Substitutions in a nanobody modelled against a Planctomycetota dioxygenase ferredoxin subunit

Target, the ferredoxin subunit of 3-phenylpropionate/cinnamic acid dioxygenase: MEGYELVAKESEFEQDGRKEVIVDDVPVLLIKQDGKYYAIEDVCSHDGQPLTDGPIENCQITCPRHGAKFDLATGAALCMPATEGIPTYDIKIEAGEIWLCEN

Starting nanobody (VHH): QVQLQESGGGLVQAGGSLRLSCKASGITFSSYLSTWYRQAPGKERELVALITSSGRTRTVDSVKGRFTISRDNVQNTVYLEMNNLKPEDTAVYYCNAWLVKIDLRYWGQGTQVTVSS

Backbone model:
């Protein structure tokens, strides 16, 4: 699959959850929430810290360090202190395999 | 022994430019996620820019359009071109190399950038 990297199997997400994965040597957070998959760069645009343990509510993830919020679907910054969004990744699922490509 | 050595910092007037360099020994930058961080007095260290192993770059909002990260694989050096500098850019700038797969990180010693108004 051109431009896509295999990062996980669907069998790893029998329930909602999150997994730290790597795309192009960049940390990416793969999230399953309410049956849908999202993938965002795991580097907060404000301070560069990981979002890994950040609370998820209403399709939003909160940076645990300074409270910056990002939309999971678009990566858009939703409140201060972050003003720039974070990259998201295109997701393809084929034969039970989850593949990511940089947007 | 892995070493990251920053250079190119100094005192500059607002509106001026500097080019920071980070030369690596003991690792090859092109295999790492390379970043510049900065830390102003009394503040936490914050991301400035990153460059991936494939050469994709990203900069944070506060420096977008003014700072550019790049890498020279022959010289094994990562650069930060800083233009239109502002007093709020005053900080110690740190180079970091991160092998994300095993969470292995190396840091440089830092180089001071001081921007006077």
């Amino acid at each position: 699959m051109e431009g896509y990297e295999l990062v996980a199997k669907e069998s790893e997400f029998e329930q909602d959850g999150r997994k730290e994965v790597i795309v192009d040597d960049v940390p990416v957070l793969l999230i399953k929430q309410d049956g849908k998959y999202y993938a965002i760069e795991d580097v907060c645009s404000h301070d560069g810290q990981p979002l890994t343990d950040g609370p998820i509510e209403n399709c939003q993830i909160t940076c645990p360090r300074h409270g910056a919020k990002f939309d999971l679907a678009t990566g858009a910054a939703l409140c201060m202190p972050a003003t720039e969004g974070i990259p998201t990744y295109d997701i393809k699922i084929e034969a039970g395999e989850i593949w990511l490509c940089e947007n | 022994q892995v070493q990251l050595q920053e250079s190119g910092g100094g005192l500059v007037q607002a509106g001026g430019s500097l080019r920071l360099s980070c030369k690596a020994s003991g690792i090859t930058f092109s295999s790492y996620l390379s970043t510049w961080y900065r830390q102003a007095p009394g503040k936490e260290r914050e991301l400035v820019a990153l460059i991936t192993s494939s050469g994709r770059t990203r900069t944070v909002d506060s420096v977008k359009g003014r700072f550019t990260i790049s890498r020279d694989n022959v010289q094994n050096t990562v650069y930060l071109e800083m233009n239109n500098l502002k007093p709020e850019d005053t900080a110690v700038y740190y180079c970091n190399a991160w092998l994300v797969k095993i969470d292995l990180r190396y840091w440089g010693q830092g180089t001071q950038v001081t921007v006077s108004s």

The site is an acidic surface of loops and strands. In the starting design, the binder's CDR2 meets target Asp24, Asp25, Glu41 and Glu102, its CDR3 rests on Ile22 and Pro27, and its framework reaches Asp47, His66 and Glu84. Residues are numbered sequentially along each chain, not by an antibody scheme.

All structures and binding changes are computed, reflecting how a structure prediction model rates each interface, and none is measured. Every substitution is in the binder, and each variant is compared with its parent, the best design so far.

Once Thr52→His/Ser53→His/Arg58→Asn is introduced, the nanobody is predicted to be a weaker binder. In the parent, CDR2 residues Thr52 and Ser53 hydrogen-bond to target Asp24 and Asp25, and Arg58 forms a salt bridge with Glu41. The variant cannot be placed reliably, perhaps because the histidines crowd the loop and asparagine lacks arginine's charge and reach.

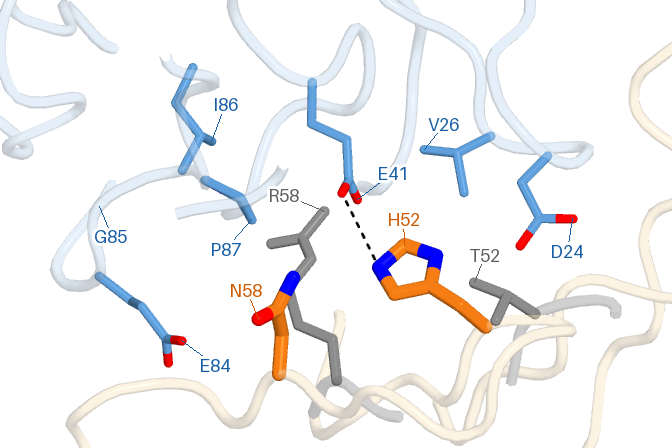
Arg58→Asn and Thr52→His near target Asp24, Val26 and Glu41, with old side chains in gray, new ones in orange and target residues in blue. These views use one predicted model apiece and draw its polar contacts as dashes; only those that persist from model to model count as bonds in the text.

The model says Ser31→Tyr/Leu33→Val/Leu50→Lys weakens the interface. Ser31 and Leu33 of CDR1 only graze the target around Asp25, and Leu50 of CDR2 only brushes Glu41. These marginal contacts do not explain the loss, and the variant's position is uncertain.

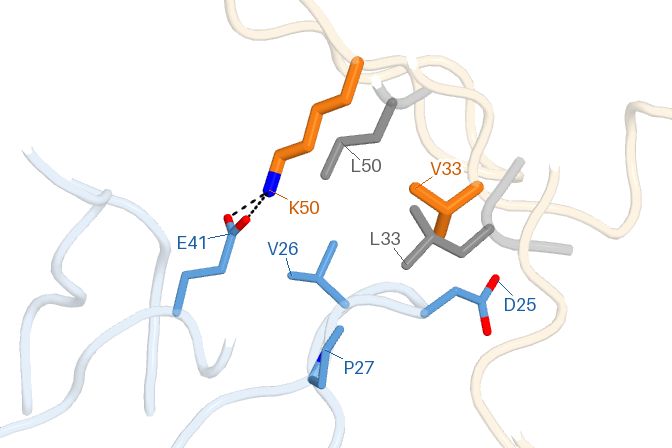
Leu33→Val and Leu50→Lys beside target Asp25, Val26, Pro27 and Glu41.

The Ser53→Arg/Arg58→Lys/Lys101→Ser variant is judged to have worse predicted binding than the parent. It alters the hydrogen bond to target Asp25, the salt bridge to Glu41 and CDR3 packing on Ile22, and yields no dependable complex. Lysine keeps the charge at 58, but may not reproduce arginine's simultaneous bonding to Glu41 and the Val43 backbone.

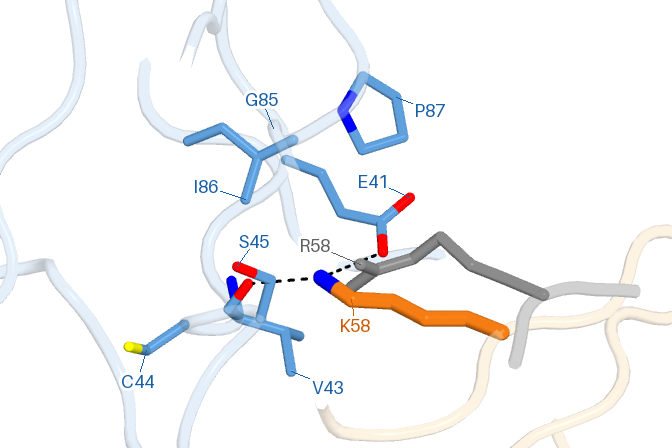
Arg58→Lys among target Glu41, Val43, Ser45 and Pro87.

After Ser54→Ala/Arg56→Thr/Val100→Ile, the predicted affinity is lower. The variant gives up the hydroxyl that bonds to target Asp24 and the charge that pairs with Glu41 and Glu102, while enlarging a CDR3 residue already against Ile22, Asp25 and Pro27. With no trustworthy pose, these effects cannot be separated.

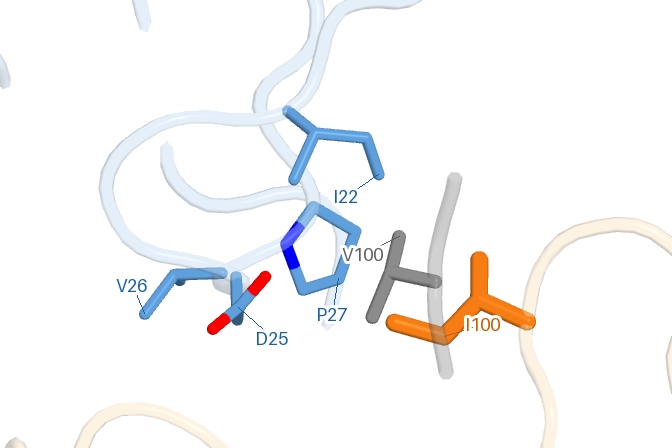
Val100→Ile beside target Ile22, Asp25, Val26 and Pro27.

The modelled outcome of Leu33→Phe/Leu50→Met/Arg58→Ser is a loss of binding. Both leucines are peripheral, whereas Arg58 engages target Glu41, Val43 and Pro87, a span that serine is too short to cover. That is a plausible cause, although the variant's placement is unresolved.

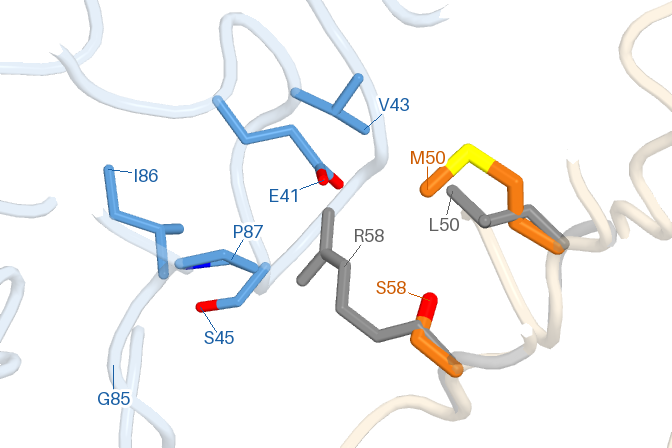
Arg58→Ser and Leu50→Met, overlaid on the parent's pose, near target Glu41, Val43 and Pro87.

With Ser53→Thr/Arg56→Lys/Arg58→Thr, the nanobody is expected to bind more weakly. The hydroxyl facing target Asp25 and the charge facing Glu41 and Glu102 survive, but the charge at 58 does not, and no clear binding mode emerges. Every variant that has replaced Arg58 has fared worse, always alongside other substitutions.

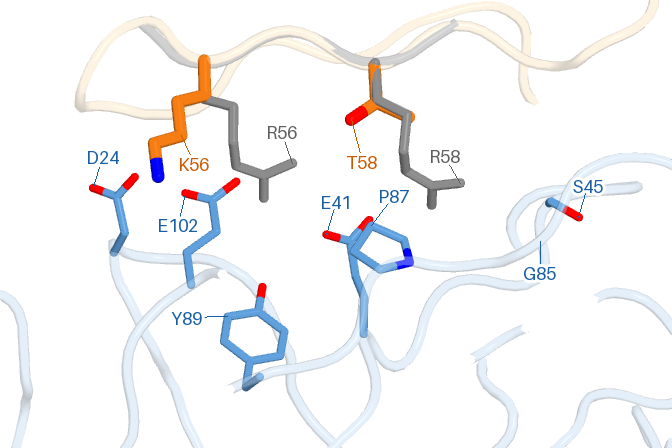
Arg56→Lys and Arg58→Thr, overlaid on the parent's pose, near target Glu41, Pro87 and Glu102.

According to the model, Val100→Ala/Asp103→Asn/Arg105→Gln greatly strengthens the interface. Within CDR3, Ala100 keeps valine's packing on target Ile22 and Pro27 but no longer presses on Asp25. Gln105 hydrogen-bonds to Gln49, where arginine had no lasting contact, and position 103 stays off the target. Elsewhere, binder Tyr37 gains a hydrogen bond to Gln49, Leu47 gains a backbone bond to His46, and Trp98 packs on Val43. A smaller residue at 100 and a neutral amide at 105 may together let the binder seat more closely. This variant becomes the parent.

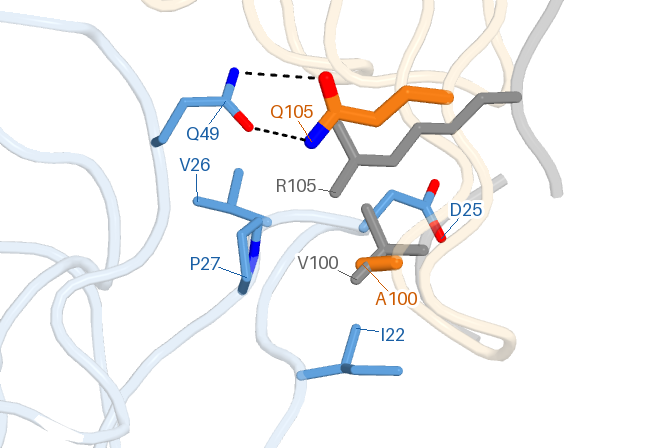
Val100→Ala and Arg105→Gln with target Ile22, Asp25, Pro27 and Gln49.

Against this new parent, Ser31→His/Thr52→Ile/Ser54→Ala is predicted to bind better. His31 hydrogen-bonds to target Asp25, which serine scarcely reached. Ile52 still packs on Val26, while positions 52 and 54 both give up their hydrogen bonds to Asp24. The framework also shifts, with Tyr37 bonding to the target's Asp47 backbone and Leu47 trading its backbone bond to His46 for packing. The new bond to Asp25 and a nonpolar partner for Val26 may outweigh the losses. All three substitutions are carried forward.

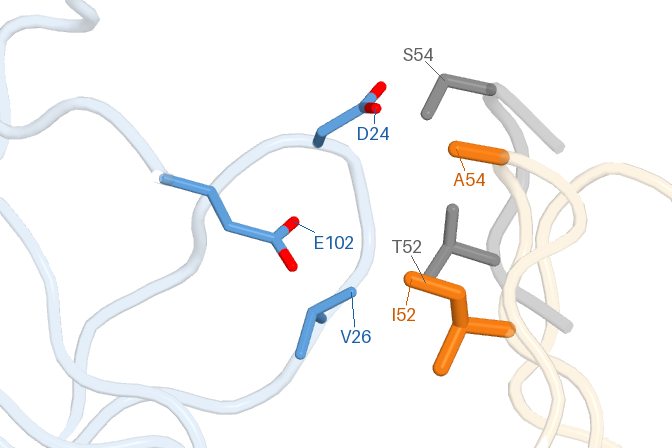
Thr52→Ile and Ser54→Ala near target Asp24, Val26 and Glu102.

After Ser30→Ile/Arg56→Lys/Ala100→Ile, the computed affinity is much lower. Ser30 has no stable contact in the parent, Arg56 pairs with target Glu41 and Glu102, and Ala100 sits against Ile22 and Pro27. The model cannot settle on a complex; added bulk at 100 and poorer salt-bridge geometry at 56 are both possible causes.

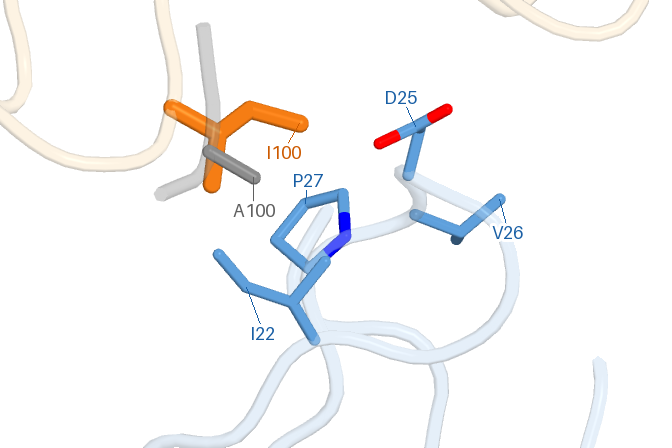
Ala100→Ile beside target Ile22, Asp25, Val26 and Pro27.

The predicted outcome of Ser30→Val is no real change in binding. Neither side chain at this CDR1 position makes steady contact with the target, consistent with tolerance of a small nonpolar residue. The parent keeps serine.

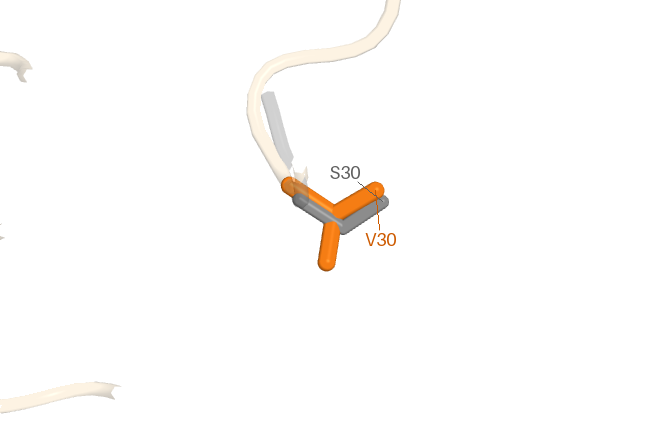
Ser30→Val, with no target residue close enough to be drawn.

Once Ser53→Ile is introduced, the nanobody becomes a far weaker binder in the model. Ser53 lies against target Asp25 in the parent, and the variant has no reliable pose. This single substitution suggests that a branched hydrocarbon fits poorly where a small hydroxyl can sit next to a carboxylate.

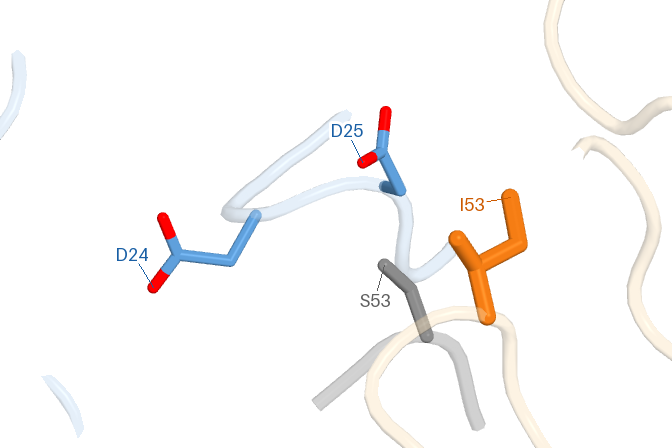
Ser53→Ile next to target Asp24 and Asp25.

The model says Trp98→Phe severely weakens the interface. The tryptophan, in CDR3, spreads across target Pro27, Val43, Gln49 and Pro50, and with phenylalanine the docking becomes uncertain. Aromatic character alone appears insufficient, probably because the smaller ring cannot cover the same surface.

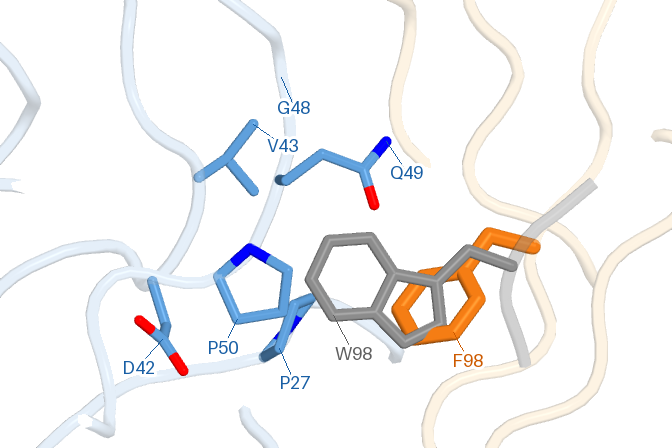
Trp98→Phe among target Pro27, Val43, Gln49 and Pro50.

For His31→Ile/Ala100→Val/Lys101→Arg, predicted binding is judged far worse than the parent's. Ile31 cannot form histidine's hydrogen bond to target Asp25, Val100 again presses on that aspartate, and Arg101 packs on Ile22 as lysine did. Contacts of binder Leu47 and Arg58 also rearrange. Replacing a polar partner of Asp25 with nonpolar neighbours is a likely cost, though no substitution is isolated.

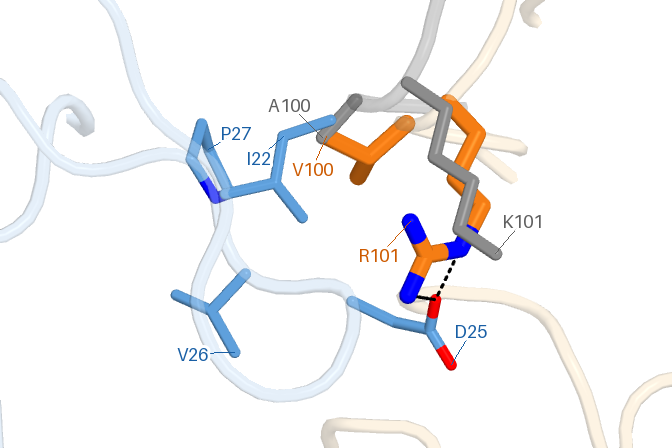
Ala100→Val and Lys101→Arg beside target Ile22, Asp25 and Pro27.

After Ser34→Met, the expected affinity is higher. This CDR1 position has no persistent target contact with either residue, but binder His31 now packs on target Asp25 as well as bonding to it. Methionine may support the loop from within, although the contacts do not establish a mechanism. The variant becomes the parent.

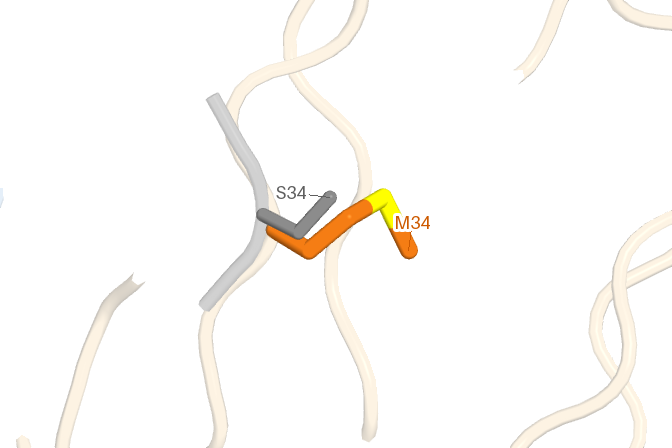
Ser34→Met, with no target residue near enough to be shown.

The computed outcome of Ser30→Trp/Ser53→Arg/Arg56→Pro is a large loss of binding. In this parent, Ser30 grazes target Asp25, Ser53 hydrogen-bonds to Asp25 and the Asp24 backbone, and Arg56 pairs with Glu41. The variant cannot be positioned with confidence. Arginine may be too large for position 53 despite its complementary charge, and proline both removes the charge at 56 and constrains CDR2.

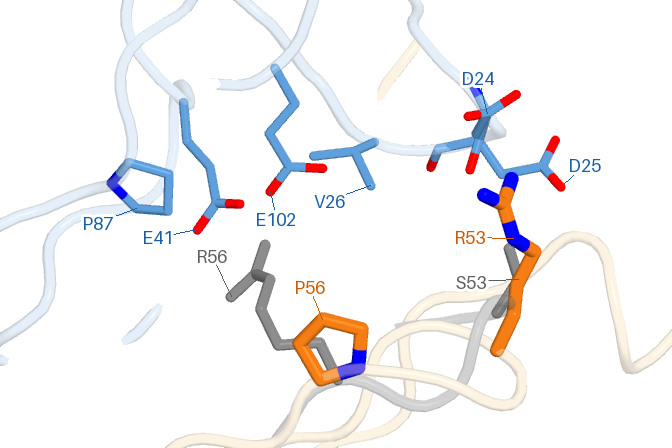
Ser53→Arg and Arg56→Pro, overlaid on the parent's pose, near target Asp24, Asp25 and Glu41.

With Ser53→Tyr, the nanobody is predicted to be a much weaker binder. Serine's hydrogen bonds to target Asp24 and Asp25 disappear, and tyrosine makes no steady contact in their place. A hydroxyl seems useful here only when held close to the binder's backbone.

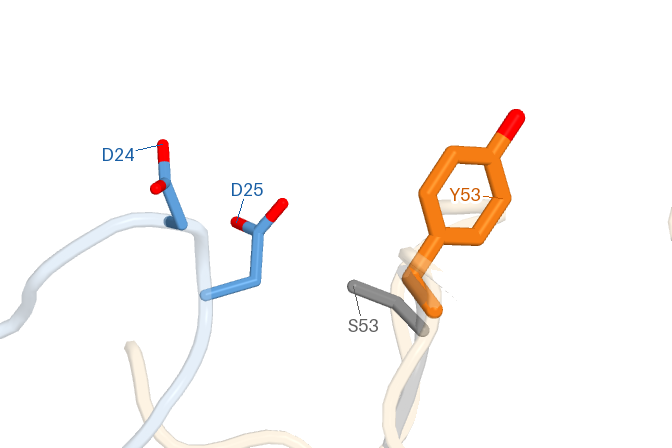
Ser53→Tyr next to target Asp24 and Asp25.

The model indicates that Ile52→Glu/Ser53→Ala/Ala100→Arg sharply weakens the interface. Glutamate replaces a nonpolar partner of target Val26 with a negative charge near an acidic loop, alanine removes the hydroxyl serving Asp24 and Asp25, and arginine adds bulk where Ala100 meets Pro27. Any of these could contribute, and no credible pose is available to distinguish them.

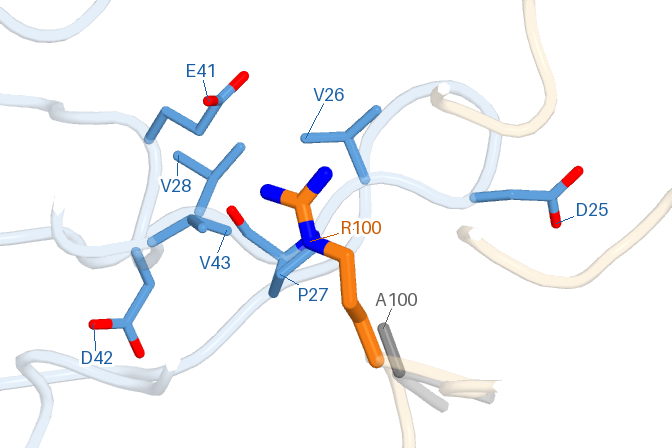
Ala100→Arg, overlaid on the parent's pose, near target Asp25, Val26 and Pro27.

The Leu50→Glu/Arg56→Gly/Arg58→Leu variant is rated far below the parent in predicted binding. Leu50 only skims target Val43 and Gly48, but Arg56 pairs with Glu41, and Arg58 by now pairs with Glu84, packs on Ser45 and bonds to the Gly85 backbone. The variant's orientation is undetermined. Removing both arginines and adding an acid probably undoes the charge match with this surface.

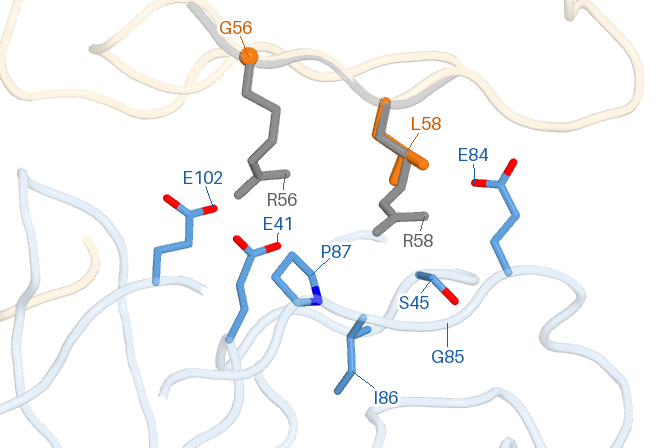
Arg58→Leu and Arg56→Gly, overlaid on the parent's pose, near target Glu41, Ser45, Glu84 and Gly85.

The best design overall carries Ser31→His/Ser34→Met/Thr52→Ile/Ser54→Ala/Val100→Ala/Asp103→Asn/Arg105→Gln. It is predicted to bind far better than the starting nanobody, with a confidently modelled interface.

Final nanobody: QVQLQESGGGLVQAGGSLRLSCKASGITFSHYLMTWYRQAPGKERELVALIISAGRTRTVDSVKGRFTISRDNVQNTVYLEMNNLKPEDTAVYYCNAWLAKINLQYWGQGTQVTVSS

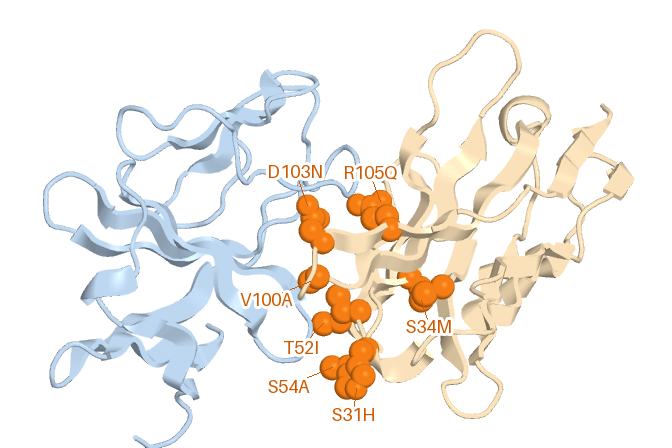
The final complex, with the target in pale blue, the binder in pale orange and side chains that differ from the start as orange spheres.

The predictions favor a binder that keeps the broad ring of Trp98 over target Pro27, Val43 and Pro50, and the small hydroxyl of Ser53 at Asp24 and Asp25. Single substitutions support both preferences, as they do an apparently indirect benefit from Met34. Combined substitutions suggest a hydrogen-bonding His31 at Asp25, a nonpolar Ile52 on Val26, a small Ala100 on Pro27, a neutral Gln105 at Gln49, and arginines at 56 and 58 facing Glu41 and Glu84. The framework completes the modelled interface, with binder Tyr37 and Leu47 along the target's His46 to Gln49 loop, Glu44 at His66, Asp61 at Thr83 and Lys64 at Glu84, although these positions are never varied. The predictions disfavor bulk at 53 and a smaller ring at 98 and, less certainly, larger residues at 100, loss of either CDR2 arginine and new acidic side chains facing this already acidic site.